User: The target is nucleoside 2-deoxyribosyltransferase: MKIFKIYVCSPYSVFKDDKKKAREVAIKALAEANEYFNGDEKYELFSPVLNNSAYRNLSYPEVMAICLKQLDSCGAIFVPSEKTCDPDITQNSKGILMEMNHALINGYAIYDPGALFGAIEI

The starting antibody Fv, with heavy (HC) and light (LC) chains each numbered sequentially, is: VH: EVQLVQSGAEVKKPGSSVKVSCKASGGNIETLALSWVRQAPGQGLEWMGAIVLFDSDTNYAQKFQGRVTITADESTSTAYMELSSLRSEDTAVYYCARAFLRTGAMDYWGQGTLVTVSS VL: NFMLTQPHSVSESPGKTVTISCTRSSGDITSNPVQWYQQRPGSAPTTVIYENSKRPSGVPDRFSGSIDSSSNSASLTISGLKTEDEADYYCQSNDKEEKQRVFGGGTKLTVL

Backbone model:
């Protein structure tokens, strides 16, 4: 059975004073993604916030470069909805915008259940 | 409403280059990506490449790598596709299309630009 | 890269139902969402299905999309055929490993 990796983004830089909040939100984002995919074993969920939190010696651009390579290895991105945190925070995260544009230009699958980014006008 | 308006038809000689423009109006420039897709007479759709207008990040189809250059002018919301070393097989209608952010689907298409390559 | 294979043409009478197939040559059809585009003669394509089965606003519900994992294929189904449905139809999916957008070869739908 082929495993499909899903890059679950979440806001990070807005919580710069204390990493606990960023981790809490990342855990909620993983839970939301797990529910969205009905816990199906063929999906493997990846949180860059939880995975990369130990890179203390790297600048923000250097950490983002690592995150984008990790997104490349997943080939799919999940954007958490208002179920995870305030949509204004998510919509205005520069890191998430970079991740979304990277997925878009490379043709990766984008899962945005809250319709927080872009072109869906009904 | 997003609108994509392309430059006019062109007639080119083999060995030359063509540069087609696509001006976007409406929508959010920060997440605007444009794909270029061509269609030879009586043939199907063929993806050529894409660009994010905000930072000029690009992705090219393998078939056109080395011959296609896609650029953008964020200040005018315009993308450009340049195809070099033209051959008669490059005669086609060239479309720009906005990639639908959520899935990368192309949800708005320009009117098309006919490029004819003949001696 | 994988290929997306469609029948060259299909035809059916007004009011009937037609199904257009789109078979992925390698890798899993479910690895990336499938889109369907309609192109009427002389016009740019328009999206009729995205994310396998979803319709953009303004697309009638007689257009539907589905995935069959066992045959590694997607299908576009058009019920209640109308003469304005006569067009070319293309499936599309992304090759995330090669970072390519892949179109099917297209299917000409004739409404008799």
């Amino acid at each position: 059975m082929k495993i499909f990796k899903i890059y679950v983004c979440s806001p990070y830089s807005v919580f710069k004073d204390d990493k606990k909040k960023a981790r809490e939100v990342a855990i909620k984002a993983l839970a939301e993604a797990n529910e969205y995919f009905n816990g199906d074993e063929k999906y493997e969920l990846f949180s860059p916030v939880l995975n990369n939190s130990a890179y203390r010696n790297l600048s923000y651009p250097e950490v983002m470069a690592i995150c984008l390579k990790q997104l490349d290895s997943c080939g799919a991105i999940f954007v958490p909805s208002e179920k995870t945190c305030d949509p204004d925070i998510t919509q205005n995260s520069k890191g998430i915008l970079m991740e979304m544009n990277h997925a878009l230009i490379n043709g990766y699958a984008i899962y945005d259940p809250g319709a927080l980014f872009g072109a869906i006008e009904i | 409403e997003v609108q994509l308006v392309q430059s006019g038809a062109e007639v080119k000689k083999p060995g030359s280059s063509v540069k087609v423009s696509c001006k976007a109006s409406g929508g959010n420039i920060e997440t605007l990506a444009l794909s270029w897709v061509r269609q030879a007479p009586g043939q199907g759709l063929e993806w050529m490449g894409a660009i994010v207008l905000f930072d000029s990040d690009t992705n090219y189809a393998q078939k056109f790598q080395g011959r296609v250059t896609i650029t953008a002018d964020e200040s005018t919301s315009t993308a450009y596709m340049e195809l070099s070393s033209l051959r008669s097989e490059d005669t086609a209608v060239y479309y720009c299309a906005r990639a639908f952010l959520r899935t990368g689907a192309m949800d708005y298409w320009g009117q098309g630009t006919l490029v004819t390559v003949s001696s | 890269n994988f290929m997306l294979t469609q029948p060259h043409s299909v035809s059916e009478s007004p009011g009937k139902t037609v199904t257009i197939s789109c078979t992925r040559s390698s890798g899993d059809i479910t690895s990336n969402p499938v889109q369907w585009y309609q192109q009427r003669p002389g016009s740019a394509p328009t999206t009729v299905i995205y994310e396998n089965s979803k319709r953009p606003s303004g697309v009638p519900d007689r257009f539907s999309g589905s995935i069959d994992s066992s045959s590694n294929s997607a299908s576009l189904t058009i019920s209640g055929l109308k003469t304005e449905d006569e067009a070319d139809y293309y499936c599309q999916s992304n090759d995330k490993e090669e970072k390519q957008r892949v179109f099917g070869g297209g299917t000409k739908l004739t409404v008799l």

Advisor: All structures and binding effects here are a model's predictions, presumably reasonable but not measured.

User: What does LC lysine 96 to serine do?

Advisor: The candidate ranks about the same, so the start remains the working design. Lysine rests against target Gly75, while serine hydrogen-bonds to that backbone and touches target Tyr108, apparently an even trade.

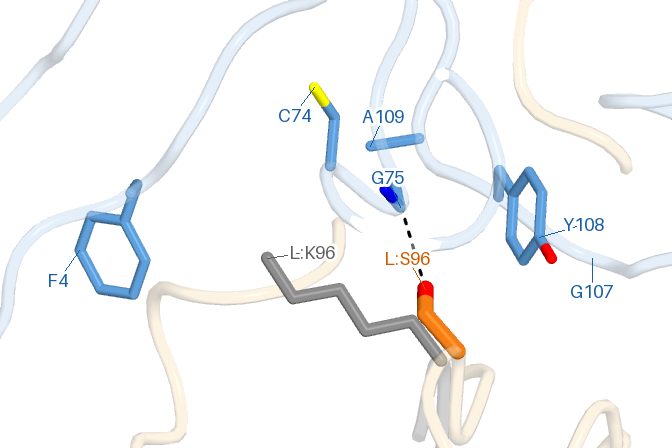
LC lysine 96 (gray) to serine (orange), near target Gly75 and Tyr108 (blue). In every panel, a dashed line is a polar contact in that particular model; the text counts only contacts that most of the models share.

User: And HC arginine 98 to leucine?

Advisor: Computed binding is essentially unchanged, and arginine stays. It only grazes target Ala119, and leucine finds no lasting partner. The salt bridge from LC Glu97 to target Lys2 disappears without evident cost.

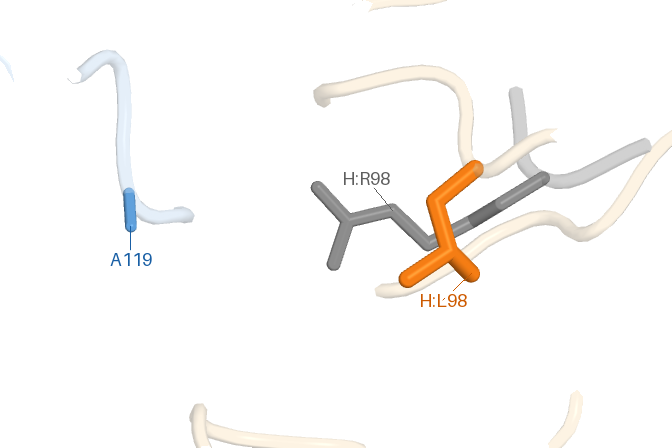
HC arginine 98 to leucine, near target Ala119.

User: What about HC valine 52 to glycine, LC threonine 30 to aspartate and LC lysine 99 to histidine?

Advisor: This candidate ranks lower and is dropped. HC Val52 originally sits against target Asn101 and Ile105, LC Lys99 meets target Asn106 and Tyr108, and LC Thr30 skims target Phe4 and Lys42. The variant cannot be placed reliably, so lost packing or altered charge is only a guess.

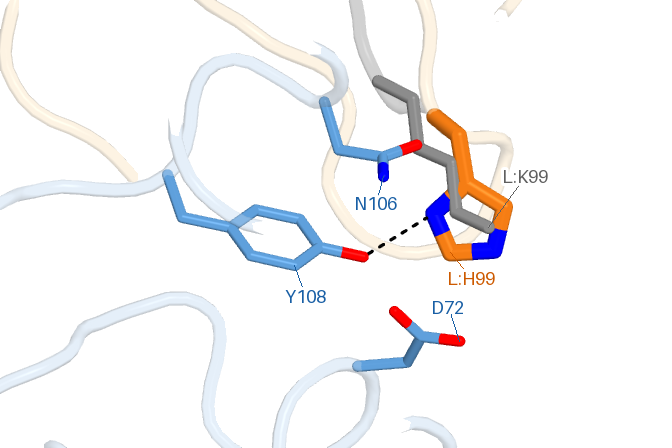
LC lysine 99 to histidine, near target Asp72, Asn106 and Tyr108.

User: HC glutamate 30 to methionine, with HC aspartate 57 to phenylalanine?

Advisor: The predicted effect is strongly negative. HC Glu30 contacts target Leu97 and Asn101, while HC Asp57 brushes target Ile105. Replacing both acids with hydrophobic groups leaves no dependable pose, and neither mutation can be blamed alone.

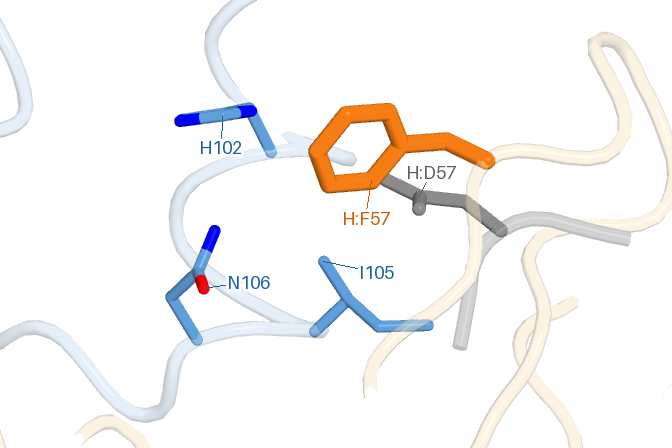
HC aspartate 57 to phenylalanine, near target His102, Ile105 and Asn106.

User: How about HC alanine 33 to methionine, HC phenylalanine 100 to serine and LC lysine 99 to arginine?

Advisor: It ranks higher and becomes the working design. HC Met33 reaches target Ile105 as well as Leu104, while HC Ser100 gives up most of phenylalanine's contact with target Ile120. LC Arg99 stays against target Asn106 and hydrogen-bonds to Tyr108, as suits a side chain rich in donors. Their individual shares are unresolved.

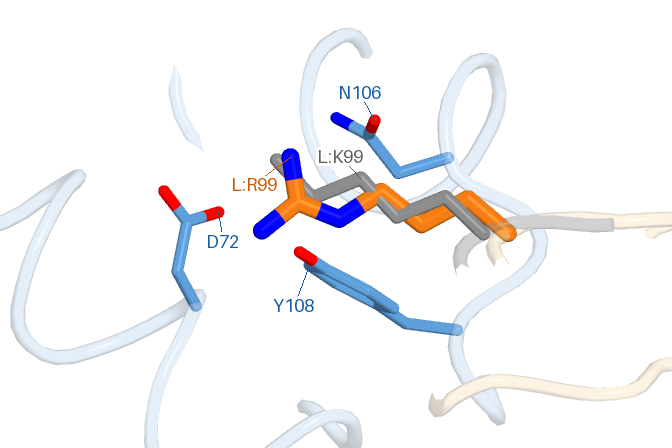
LC lysine 99 to arginine, near target Asp72, Asn106 and Tyr108.

User: What happens with LC arginine 99 to glutamate?

Advisor: Computed binding goes down sharply, so arginine stays. No reliable pose emerges, but glutamate may fail to replace arginine's contacts with target Asn106 and Tyr108, and may be repelled by nearby target Asp72.

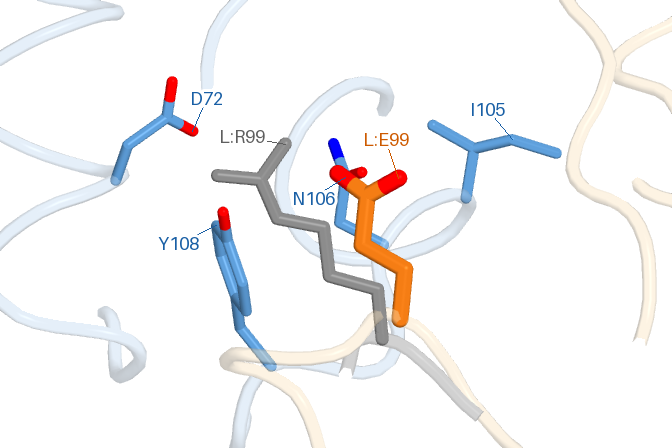
LC arginine 99 to glutamate, overlaid on the earlier pose near target Asp72 and Tyr108.

User: HC threonine 58 to isoleucine, plus LC asparagine 32 to phenylalanine?

Advisor: The pair ranks far worse and is discarded. HC Thr58 hardly reaches target Ile105, whereas LC Asn32 hydrogen-bonds to the backbone of target Gly107, which a phenyl ring cannot do. The new geometry is uncertain.

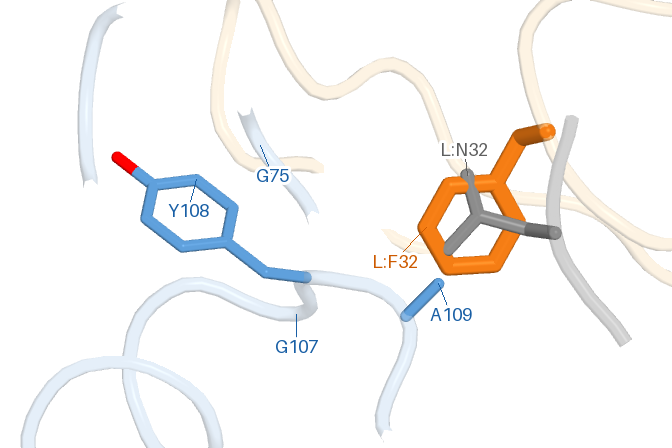
LC asparagine 32 to phenylalanine, near target Gly75, Gly107 and Tyr108.

User: And LC threonine 30 to arginine?

Advisor: It ranks lower, so threonine remains. Threonine grazes target Phe4; arginine presses against it but also meets target Lys42, probably bringing charge repulsion. LC Arg99 also loses its hydrogen bond to target Tyr108.

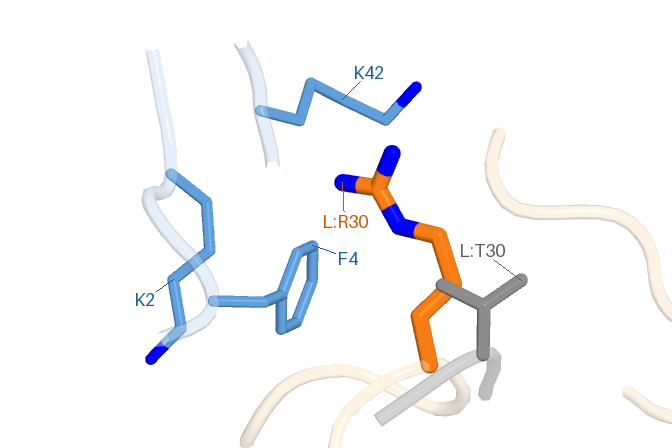
LC threonine 30 to arginine, near target Phe4 and Lys42.

User: What does HC arginine 102 to leucine do?

Advisor: Computed binding goes down steeply. Arginine lies against target Asp112, Ala115 and Gly118, and leucine keeps only Gly118. It probably lacks the reach and positive charge that suit this acidic spot.

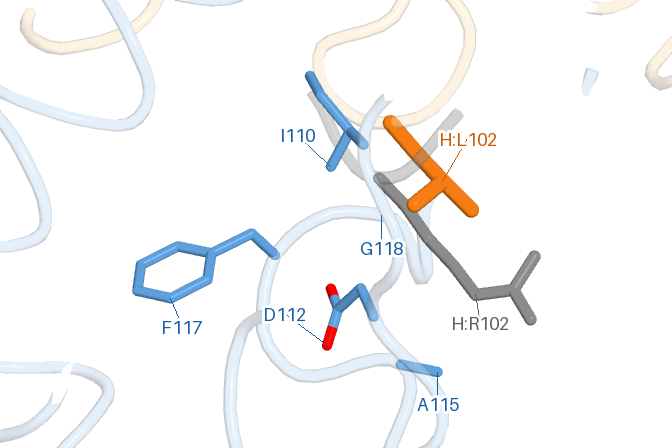
HC arginine 102 to leucine, near target Asp112, Ala115 and Gly118.

User: And HC arginine 102 to tyrosine?

Advisor: That also ranks far lower, and arginine is kept. There is no trustworthy pose to inspect, but a large neutral ring seems no substitute for a flexible, charged chain.

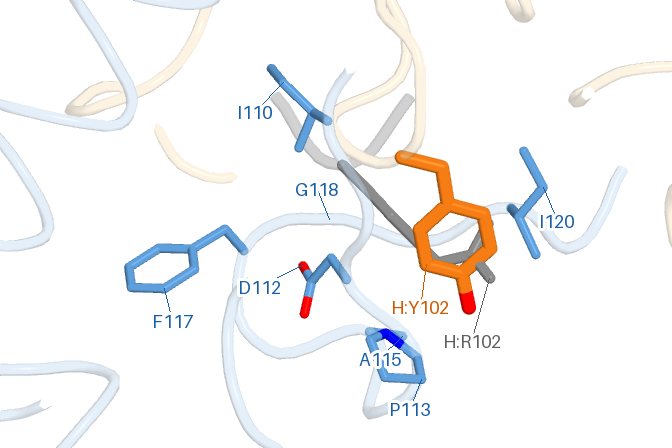
HC arginine 102 to tyrosine, near target Asp112, Phe117 and Gly118.

User: What about HC threonine 31 to asparagine, HC leucine 101 to valine and LC serine 31 to asparagine?

Advisor: The predicted effect is large and negative, so none is kept. Both residues numbered 31 make only glancing contact before and after. HC Leu101 covers target Met100, Leu104 and Phe117, while the shorter valine reaches only Phe117. Lost hydrophobic packing is a plausible cause, though not isolated.

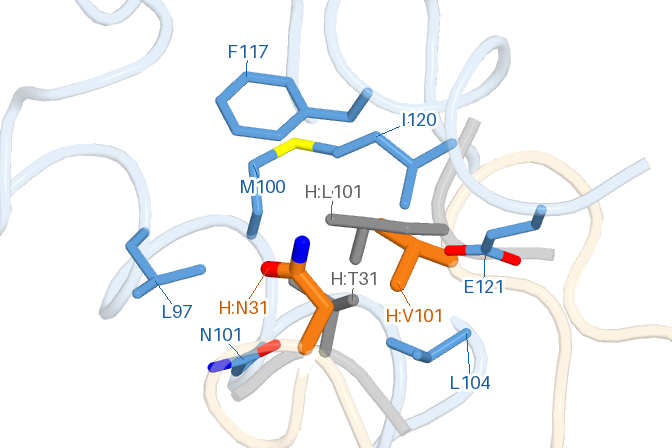
HC leucine 101 to valine and HC threonine 31 to asparagine, near target Leu97, Met100, Leu104 and Phe117.

User: LC asparagine 32 to phenylalanine by itself?

Advisor: It ranks far worse, so this mutation suffices without the HC Thr58 change. The pose is again unresolved. Losing the bond to target Gly107, or crowding that loop, could be responsible.

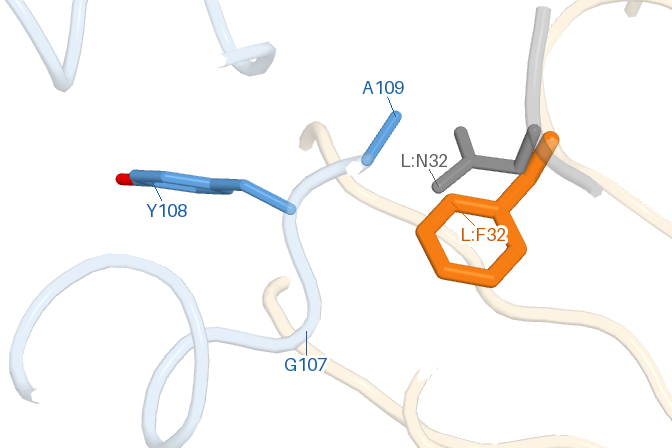
LC asparagine 32 to phenylalanine, near target Gly107, Tyr108 and Ala109.

User: How does HC alanine 99 to leucine fare?

Advisor: Computed binding goes up, and the working design takes the leucine. Alanine scarcely reaches target Leu104, whereas leucine nestles against it, plausibly burying more hydrophobic surface. Elsewhere, HC Ala50 gains contact with target Ile105, while HC Leu101 loses target Phe117.

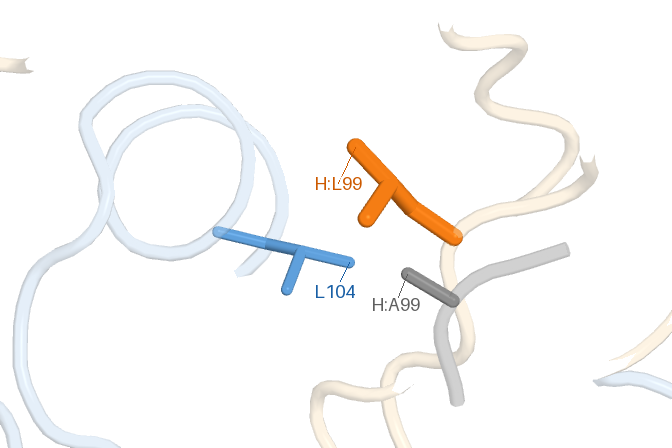
HC alanine 99 to leucine, near target Leu104.

User: LC serine 31 to valine, together with LC lysine 96 to serine?

Advisor: The predicted effect is positive, and both carry forward. LC Val31 meets target Phe4, where serine had no stable contact. LC Ser96 keeps target Tyr108 and trades Gly75 for a hydrogen bond to the Gly107 backbone. LC Asn32 loses its own bond there, and HC Leu99 slips off target Leu104. LC Ser96 was neutral earlier, which points toward valine, but the background has changed.

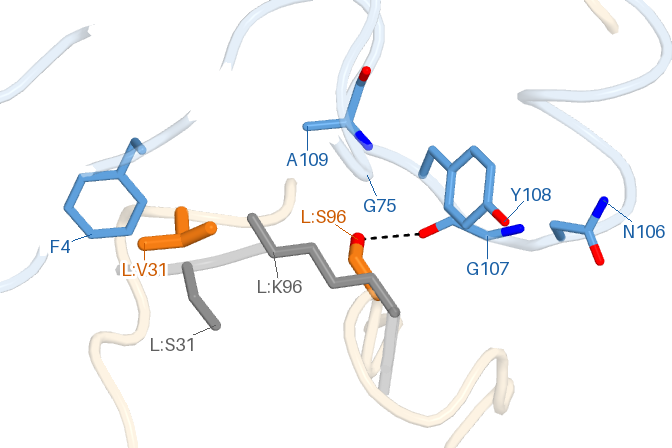
LC lysine 96 to serine and LC serine 31 to valine, near target Phe4, Gly107 and Tyr108.

User: And HC methionine 33 to alanine?

Advisor: This reversion ranks higher and becomes the working design. Methionine lies against target Asn101, Leu104 and Ile105; alanine just brushes the latter two. However, HC Thr31, Asp57 and Asn59 gain contacts with target Glu121, Ile105 and Asn106, respectively. With HC Leu99 present, a smaller residue may let the loops settle closer.

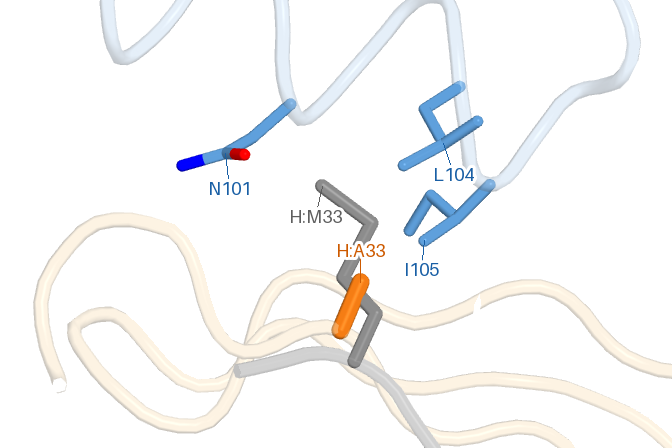
HC methionine 33 to alanine, near target Asn101, Leu104 and Ile105.

User: Which design ranks best overall?

Advisor: That last candidate, which ranks far above the start and has a confidently predicted interface. It carries HC Leu99 and Ser100 with LC Val31, Ser96 and Arg99: VH: EVQLVQSGAEVKKPGSSVKVSCKASGGNIETLALSWVRQAPGQGLEWMGAIVLFDSDTNYAQKFQGRVTITADESTSTAYMELSSLRSEDTAVYYCARLSLRTGAMDYWGQGTLVTVSS VL: NFMLTQPHSVSESPGKTVTISCTRSSGDITVNPVQWYQQRPGSAPTTVIYENSKRPSGVPDRFSGSIDSSSNSASLTISGLKTEDEADYYCQSNDSEERQRVFGGGTKLTVL

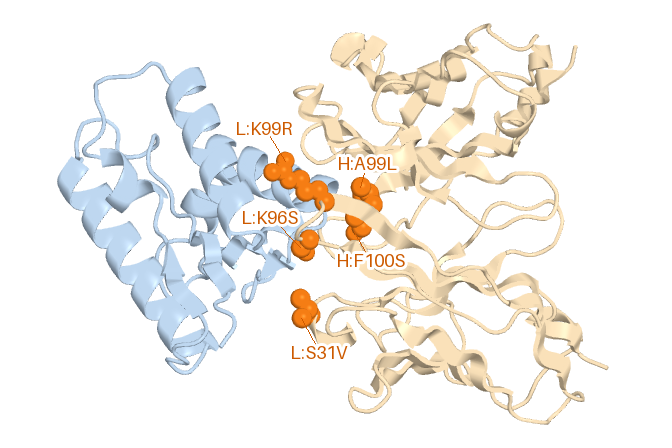
The final complex, with target pale blue, binder pale orange and side chains differing from the start as orange spheres.

User: What does this target want from a binder?

Advisor: The predictions favor hydrophobic cover for target Met100, Leu104 and Ile105, supplied by HC Val52, Leu99 and Leu101, with a small residue alongside at HC 33. Polar groups surround it: HC Arg98 and Ser100 engage target Glu121, while HC Asn59, LC Ser96 and LC Arg101 hydrogen-bond to the target backbone.

They also favor arginine at LC 99, beside target Asp72 and Tyr108, and at HC 102, though its only final contact, target Gly118, does not explain that preference. They disfavor glutamate at LC 99, arginine at LC 30, phenylalanine at LC 32, and leucine or tyrosine at HC 102.